# Mutational analysis of a minibinder against the short-chain dehydrogenase TIC 32

A leucine in a target loop marks the site where the first helix and first strand of a 64-residue minibinder converge. The target is a rosid protein, short-chain dehydrogenase TIC 32, chloroplastic-like, and the sequence used may be a single domain of it. All structures and binding outcomes here are computed, and none has been tested by experiment.

Target sequence: EVTQGIDGTGFTAIVTGASSGIGAETTRVLALRGVHVIMAVRNVDAGRSVKEAILKELPSAKIDVMELDLSSMASVRKFVLDYQSSALPLNLLM

Starting binder: SNSDEDEERIRRRMRLIAALISGGEPVIIIMRLSGGRFLVEIRDENPRTYIMSERELRRFLESL

Co-folded model of the target and the binder:
Amino acid sequence: EVTQGIDGTGFTAIVTGASSGIGAETTRVLALRGVHVIMAVRNVDAGRSVKEAILKELPSAKIDVMELDLSSMASVRKFVLDYQSSALPLNLLM
Amino acid sequence: SNSDEDEERIRRRMRLIAALISGGEPVIIIMRLSGGRFLVEIRDENPRTYIMSERELRRFLESL
Repeated sequence: EVTQGIDGTGFTAIVTGASSGIGAETTRVLALRGVHVIMAVRNVDAGRSVKEAILKELPSAKIDVMELDLSSMASVRKFVLDYQSSALPLNLLM
Repeated sequence: SNSDEDEERIRRRMRLIAALISGGEPVIIIMRLSGGRFLVEIRDENPRTYIMSERELRRFLESL
């Protein structure tokens, strides 16, 4: 099955609304293809539950849950800072 | 402000996030818009932006 799919290794995806519906499905499919998925959600607990369910079936999936409210610039700035400090620490910290 | 202005501001903010995060690495953005539509942006050597219905997004995912 993996041999028939596209290799997403090296890609990072940001998926909003990722804790339910098509957003959760998008997260699972991208993670199956090796993409590092950031679940950008308002409800972090719901996002973590979806992440845990996906990891049960795809133990090597790379999924992070991060809070994001696009209506709030403070949230946007925090999201960027948190991402930069955790996802690519050495080569981004210069 | 009205919903059109809010959506435009939200889209600009997501593009800002993508620009700050990409740093030369490829980035995919999947963002829910109003009216059941989705912004899909692939930022690699040949950046592409799509607005998809839910059906179109499902088809895109199936093609991966």

That leucine, target L70, contacts binder I10, R13, M14 and M31. The binder's first strand pairs with target T12, I14 and T16, and its second helix lies against target I22, E25, T26 and V29. Each mutant is made from, and compared with, the current lead, the best binder up to that point.

## V27L, I29F and E62R

In the first strand, binder V27 and I29 only graze target T12 and I14, while E62 in the second helix has no stable partner. The triple mutation is predicted to strengthen binding, and the mutant becomes the current lead. The binder shifts: L27 rests on target L90, N91 and L92, F29 meets target L93, and R62 forms a salt bridge with target E25. Binder P26 leaves target F11 and T12. The new strand position may bury more nonpolar surface, although no single mutation can be credited.

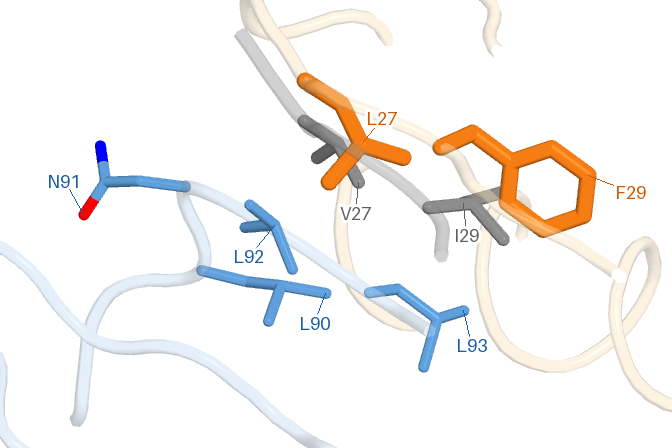
V27L and I29F, with old side chains in gray, new ones in orange, and target L90, N91, L92 and L93 in blue. Each close-up shows one of several predicted models, with close polar atoms joined by dashes; the discussion ignores those that don't recur across predictions.

## L20F

Binder L20, in the first helix, contacts target V80 and makes a backbone hydrogen bond to target Q84. Predicted affinity falls sharply with phenylalanine. No reliable binding mode emerges, so crowding by the rigid ring is only a possible explanation.

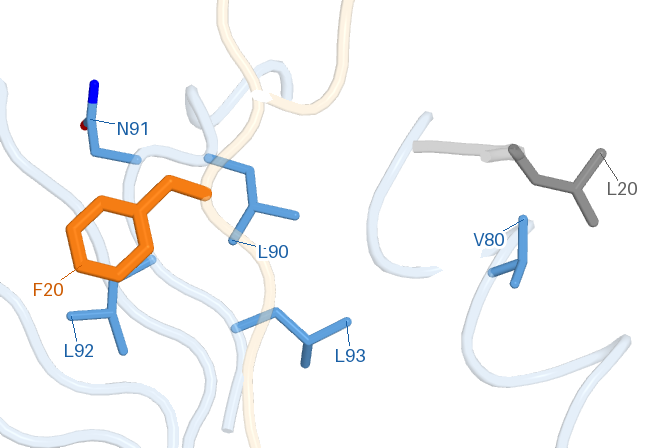
L20F with target V80 and L90 through L93.

## L27F

This mutation places a ring where binder L27 lies against target L90, N91 and L92. It is computed to be strongly unfavorable. The binder moves, F27 settles on target T12 and I14, and binder I10 and R13 lose their packing against target L70. The ring apparently cannot occupy the space that leucine fills.

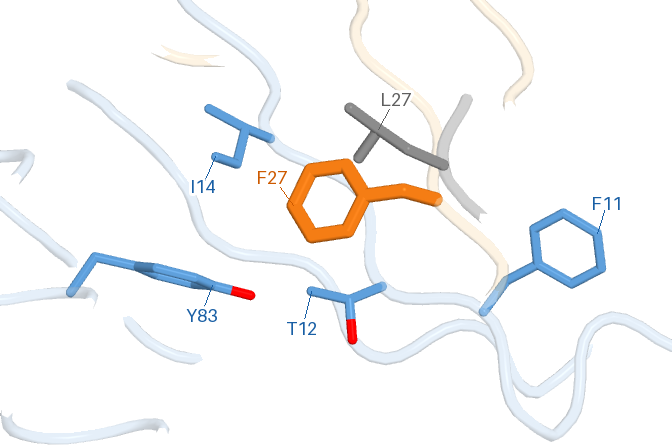
L27F with target F11, T12, I14 and Y83.

## I17M

Binder I17 projects from the first helix onto target V76 and L93. With methionine, predicted binding is reduced. M17 keeps target L93 and reaches target L68, F79 and V80, but gives up V76, and binder M14 and L16 lose target T16 and M73, respectively. Longer reach may not repay the cost of ordering a flexible chain and disturbing its neighbors.

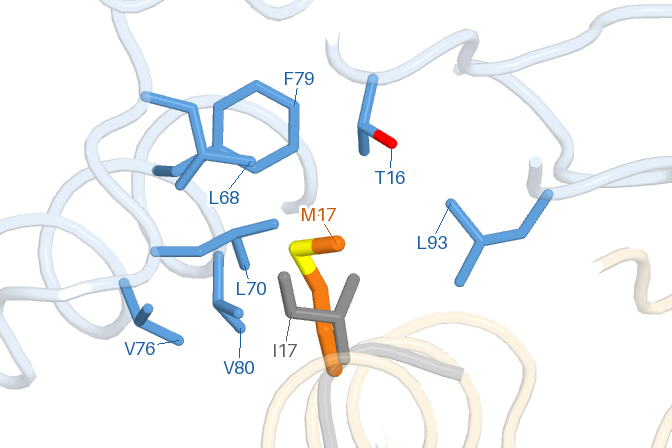
I17M with target L68, V76, F79, V80 and L93.

## I30L and L64R

Binder I30 pairs its backbone with target L93 and touches target M94, while the terminal L64 brushes target L30, R33 and L92. Together the mutations are predicted to destabilize the complex severely, and the binder cannot be placed with confidence. Leucine's weaker preference for strands could contribute, as could a positive charge near target R33.

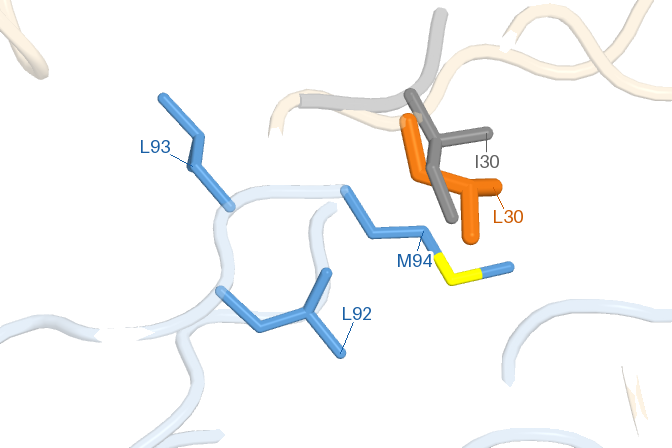
I30L with target L92, L93 and M94.

## I21V and L64K

In the first helix, binder I21 sits among target V80, Y83 and L90, whereas L64 is only loosely engaged. Predicted binding is greatly reduced in this mutant. V21 retains only target Y83, K64 makes a backbone hydrogen bond to target R33, and binder R62 loses its salt bridge. Valine probably underfills the nonpolar patch, but its effect cannot be separated from that of lysine.

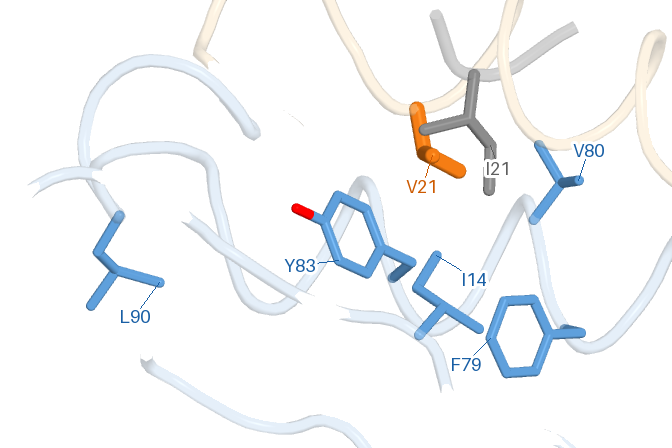
I21V with target I14, F79, V80, Y83 and L90.

## R62V

Binder R62 pairs its charge with target E25 and has a backbone hydrogen bond to target R33. Valine is predicted to weaken binding. The backbone bond survives and the salt bridge does not, suggesting that arginine's long, charged side chain is useful in the current lead.

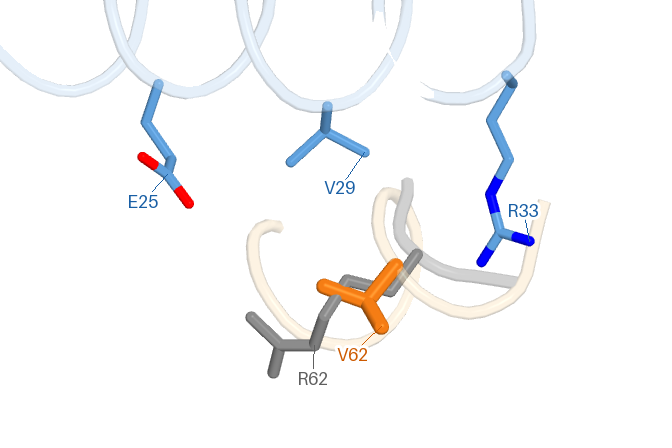
R62V with target E25, V29 and R33.

## R13K

From the first helix, binder R13 donates hydrogen bonds to the backbone of target L70 and S71 and leans on target L70 and M73. Lysine is computed to be unfavorable. It adds contact with target V76 but loses the bond to target S71. Because the charge is conserved, the difference likely lies in the ability of arginine's guanidinium group to span neighboring carbonyls.

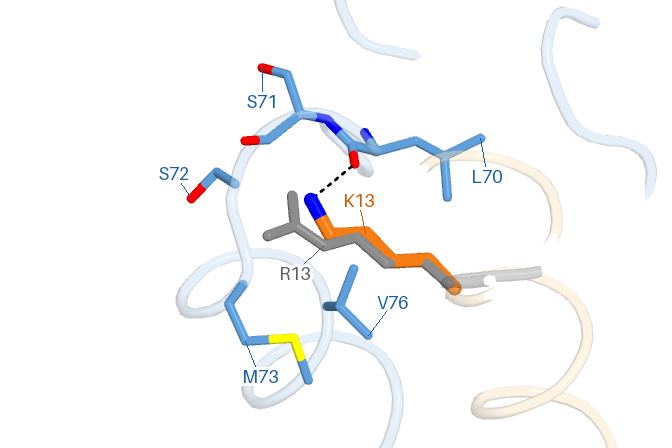
R13K with target L70, S71, S72, M73 and V76.

## I17A, L61F and L64F

This mutant trims binder I17, which contacts target V76 and L93, and enlarges both L61, which faces target T26 from the second helix, and the loosely held L64. Predicted affinity falls steeply, with no dependable placement of the binder. A cavity at position 17 and crowding near the C terminus are both plausible.

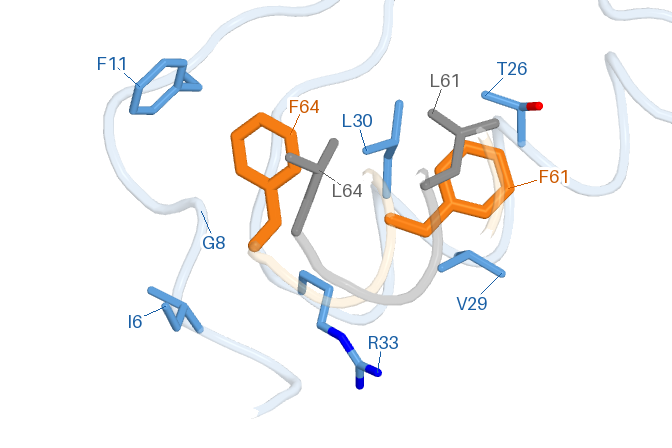
L61F and L64F with target F11, T26, V29, L30 and R33.

## L57F

Binder L57, in the second helix, rests against target I22. Phenylalanine is predicted to destabilize the complex. The ring keeps target I22 and adds target T26, but binder R58 no longer packs against target E25, and the salt bridge from binder R62 disappears. The added bulk seems to disturb how the rest of the helix sits.

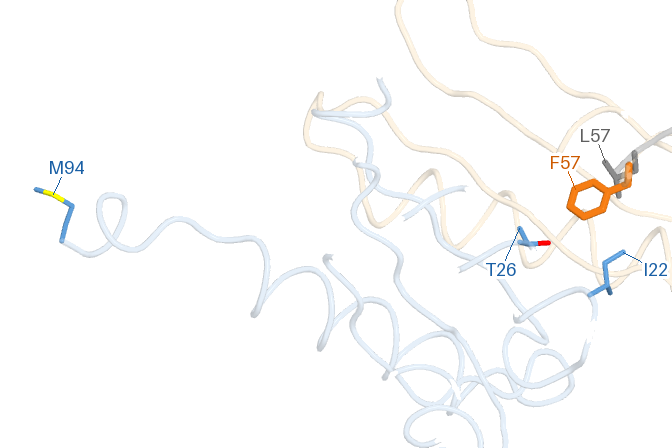
L57F with target I22, T26 and M94.

## L27I, F29I and R62K

Binder L27 and F29 cover target L90 through L93, and R62 pairs with target E25. The combination is computed to be highly unfavorable. I27 and I29 only skim the target, K62 has no lasting partner, and binder P26 returns to target F11 and T12. This resembles the starting arrangement and suggests that the replaced residues collectively hold the binder in its shifted position.

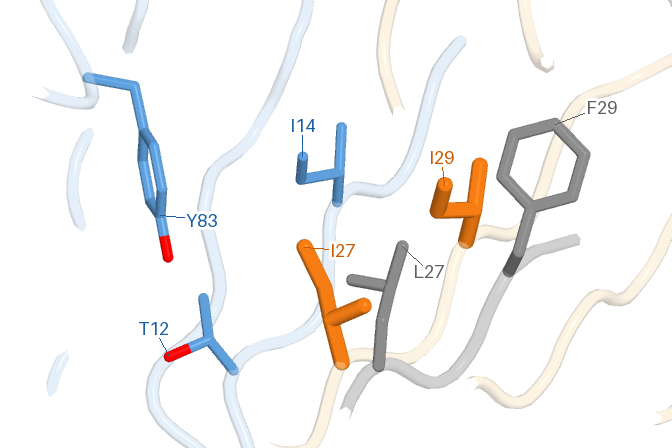
L27I and F29I with target T12, I14 and Y83.

## R13V, A18I and R62K

Binder R13 grips the loop at target L70 and S71, A18 in the same helix lightly touches target L93, and R62 engages target E25. These mutations are predicted to weaken binding substantially. V13 meets target V76 and I18 meets target L93, but the loop hydrogen bonds and the salt bridge are gone. The new nonpolar contacts appear to be a poor exchange for those polar ones.

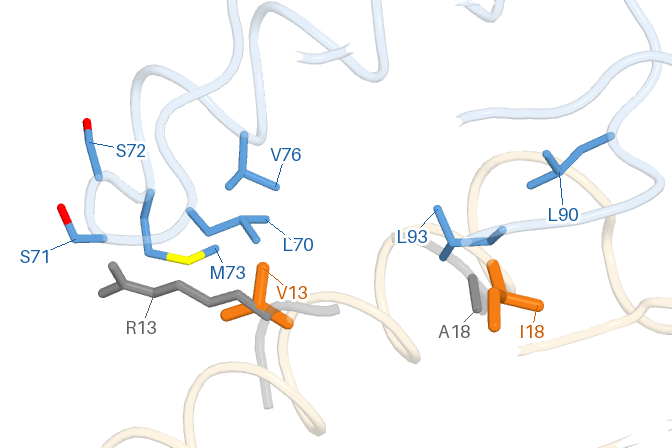
R13V and A18I with target L70, S71, M73, V76 and L93.

## A18R

Here binder A18, at the edge of target L93, is mutated alone. Predicted binding is markedly reduced. Arginine makes the same marginal contact, so the contacts do not explain the result. A large charged group may be hard to accommodate beside this nonpolar surface.

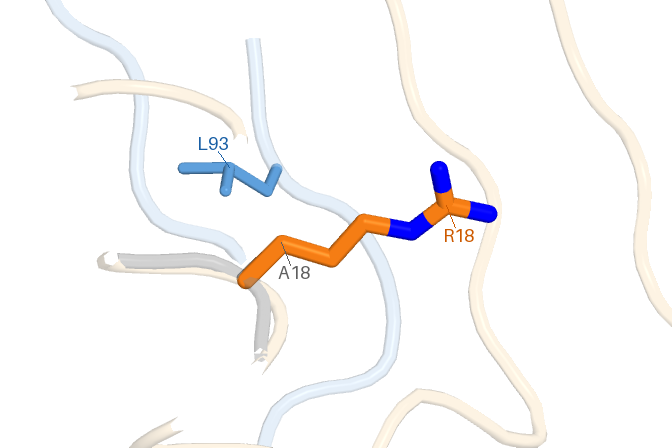
A18R with target L93.

## M14R and L20I

In the first helix, binder M14 nestles among target T16, L70, L93 and M94, and L20 contacts target V80 and Q84. The pair of mutations is predicted to destabilize the complex greatly. The binder is repositioned, leaving R14 at the fringe of target L70 and S71 and I20 against target L30. The cost of burying a charge is a likely cause, though neither mutation is tested alone.

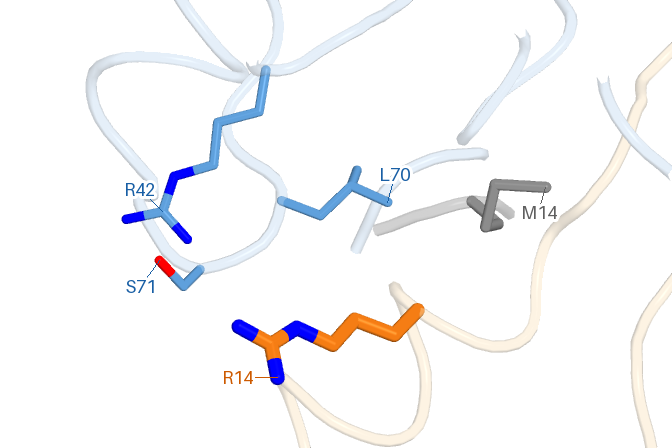
M14R with target R42, L70 and S71.

## M31E and L64I

In the current lead, strand residue M31 has no persistent target contact, and L64 only grazes target L30, R33 and L92. Predicted affinity rises, and both mutations are carried forward. I64 now contacts target F11 and binder I30 gains target L92, while E31 remains unengaged. Better seating of the terminus is a reasonable inference, but an indirect contribution from glutamate cannot be excluded.

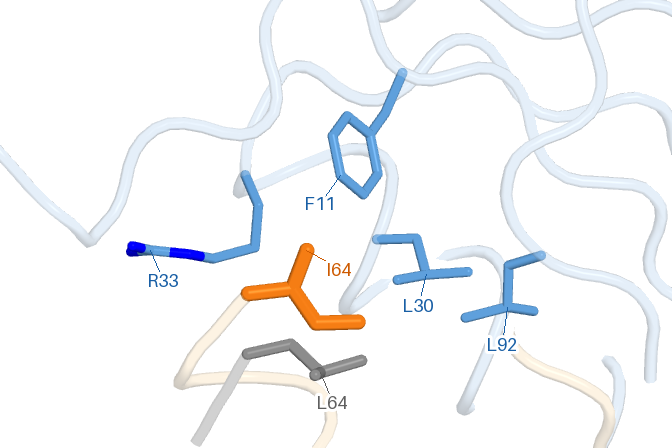
L64I with target F11, L30, R33 and L92.

## I64M

Binder I64, lying against target F11, is replaced by an unbranched residue. The mutation is computed to be strongly unfavorable. M64 makes backbone hydrogen bonds with target I6 and R33 but leaves F11. Elsewhere, binder I17 loses target L68 and L93, and binder L27 loses target L90. The shape of the terminal side chain seems to influence packing well beyond its own site.

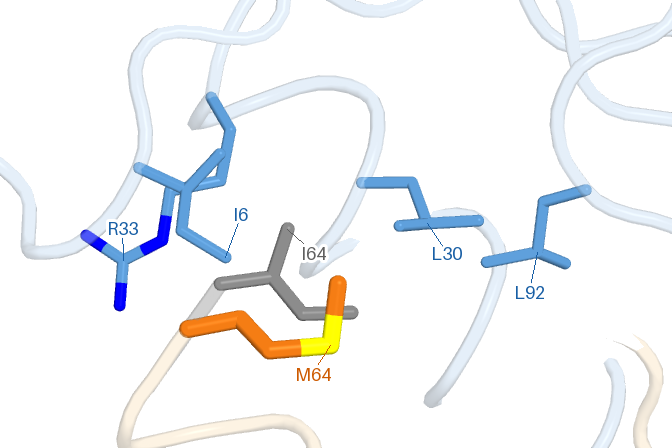
I64M with target I6, L30, R33 and L92.

## A18V and S63A

Binder A18 lies just within reach of target L93, and S63 in the second helix makes no consistent contact. Predicted binding is drastically reduced, and no credible complex is obtained. Every larger residue tried at position 18 accompanies a large loss, which hints at limited room, although S63A may contribute here.

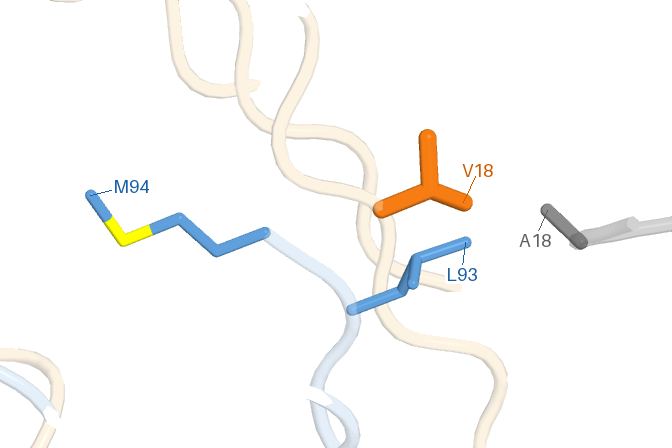
A18V with target L93 and M94.

## L27M and L57Y

Binder L27 contacts target L90, N91 and L92, while L57 now only brushes target M94. Predicted affinity falls considerably. M27 turns to target F11 and forms a backbone hydrogen bond with target N91. Y57 touches target I22 and M94 and hydrogen bonds to target T26, but binder I17 loses target L68 and L93. Either mutation could be responsible, since phenylalanine is also disfavored at each position.

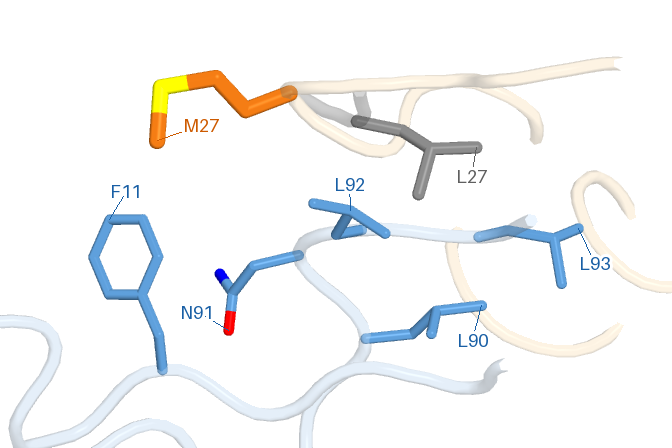
L27M with target F11 and L90 through L93.

## R58L

Binder R58, in the second helix, lies along target E25 and forms a salt bridge with it. Leucine is predicted to stabilize the complex, and this mutant becomes the current lead. L58 packs against both target I22 and E25, and binder L57 closes onto target M94. Extra nonpolar burial apparently outweighs a salt bridge that may be partly exposed to water.

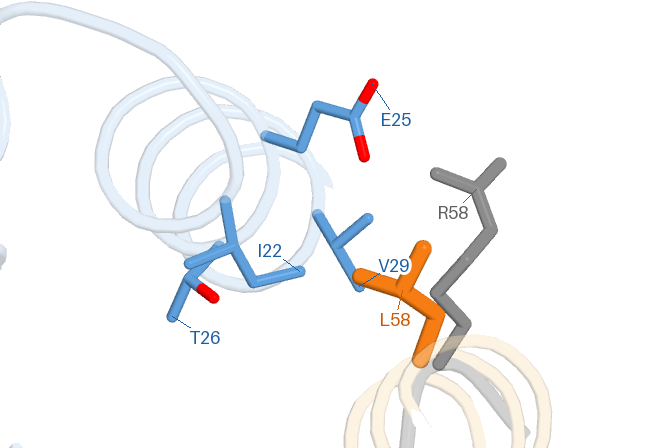
R58L with target I22, E25, T26 and V29.

## V27L, I29F, M31E, R58L, E62R and L64I combined

The best design overall carries these six mutations. Its interface is modelled with confidence, and its predicted binding is greatly improved over the start.

Final binder: SNSDEDEERIRRRMRLIAALISGGEPLIFIERLSGGRFLVEIRDENPRTYIMSERELLRFLRSI

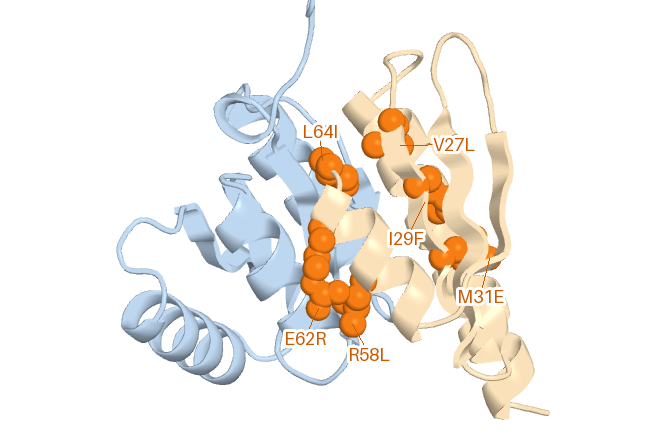
The final complex, with the target in pale blue, the binder in pale orange, and side chains that differ from the start as orange spheres.

## What the target wants from a binder

The predictions favor a largely nonpolar interface built from two helices and a strand. On the binder's first helix, they favor arginine at 13 to bridge the backbone of target L70 and S71, with methionine at 14, isoleucine at 17 and 21, and leucine at 20 to cover target L70, V76, V80, Y83 and L93. Position 18 does best as alanine.

In the strand, binder I28 and I30 provide backbone pairing with target N91 and L93. The favored side chains beside them are leucine at 27, against target L90 through L92, and phenylalanine at 29, against target L93, although the latter is never tested alone. Along the second helix, leucines at 57, 58 and 61 suit the surface formed by target M94, I22, T26 and L30, and isoleucine at the terminus reaches target F11. Arginine is preferred to valine at 62, though in the final complex it contacts target V29 and R33 without its earlier salt bridge.

The predictions argue against aromatic rings at binder positions 20, 27 and 57, methionine at 17 or 64, and added bulk at 18. With less certainty, they also disfavor charge at 14 or 64 and shorter side chains at 17 or 21. Across the site, they favor side chains that fit without displacing their neighbors over those that simply reach more of the target.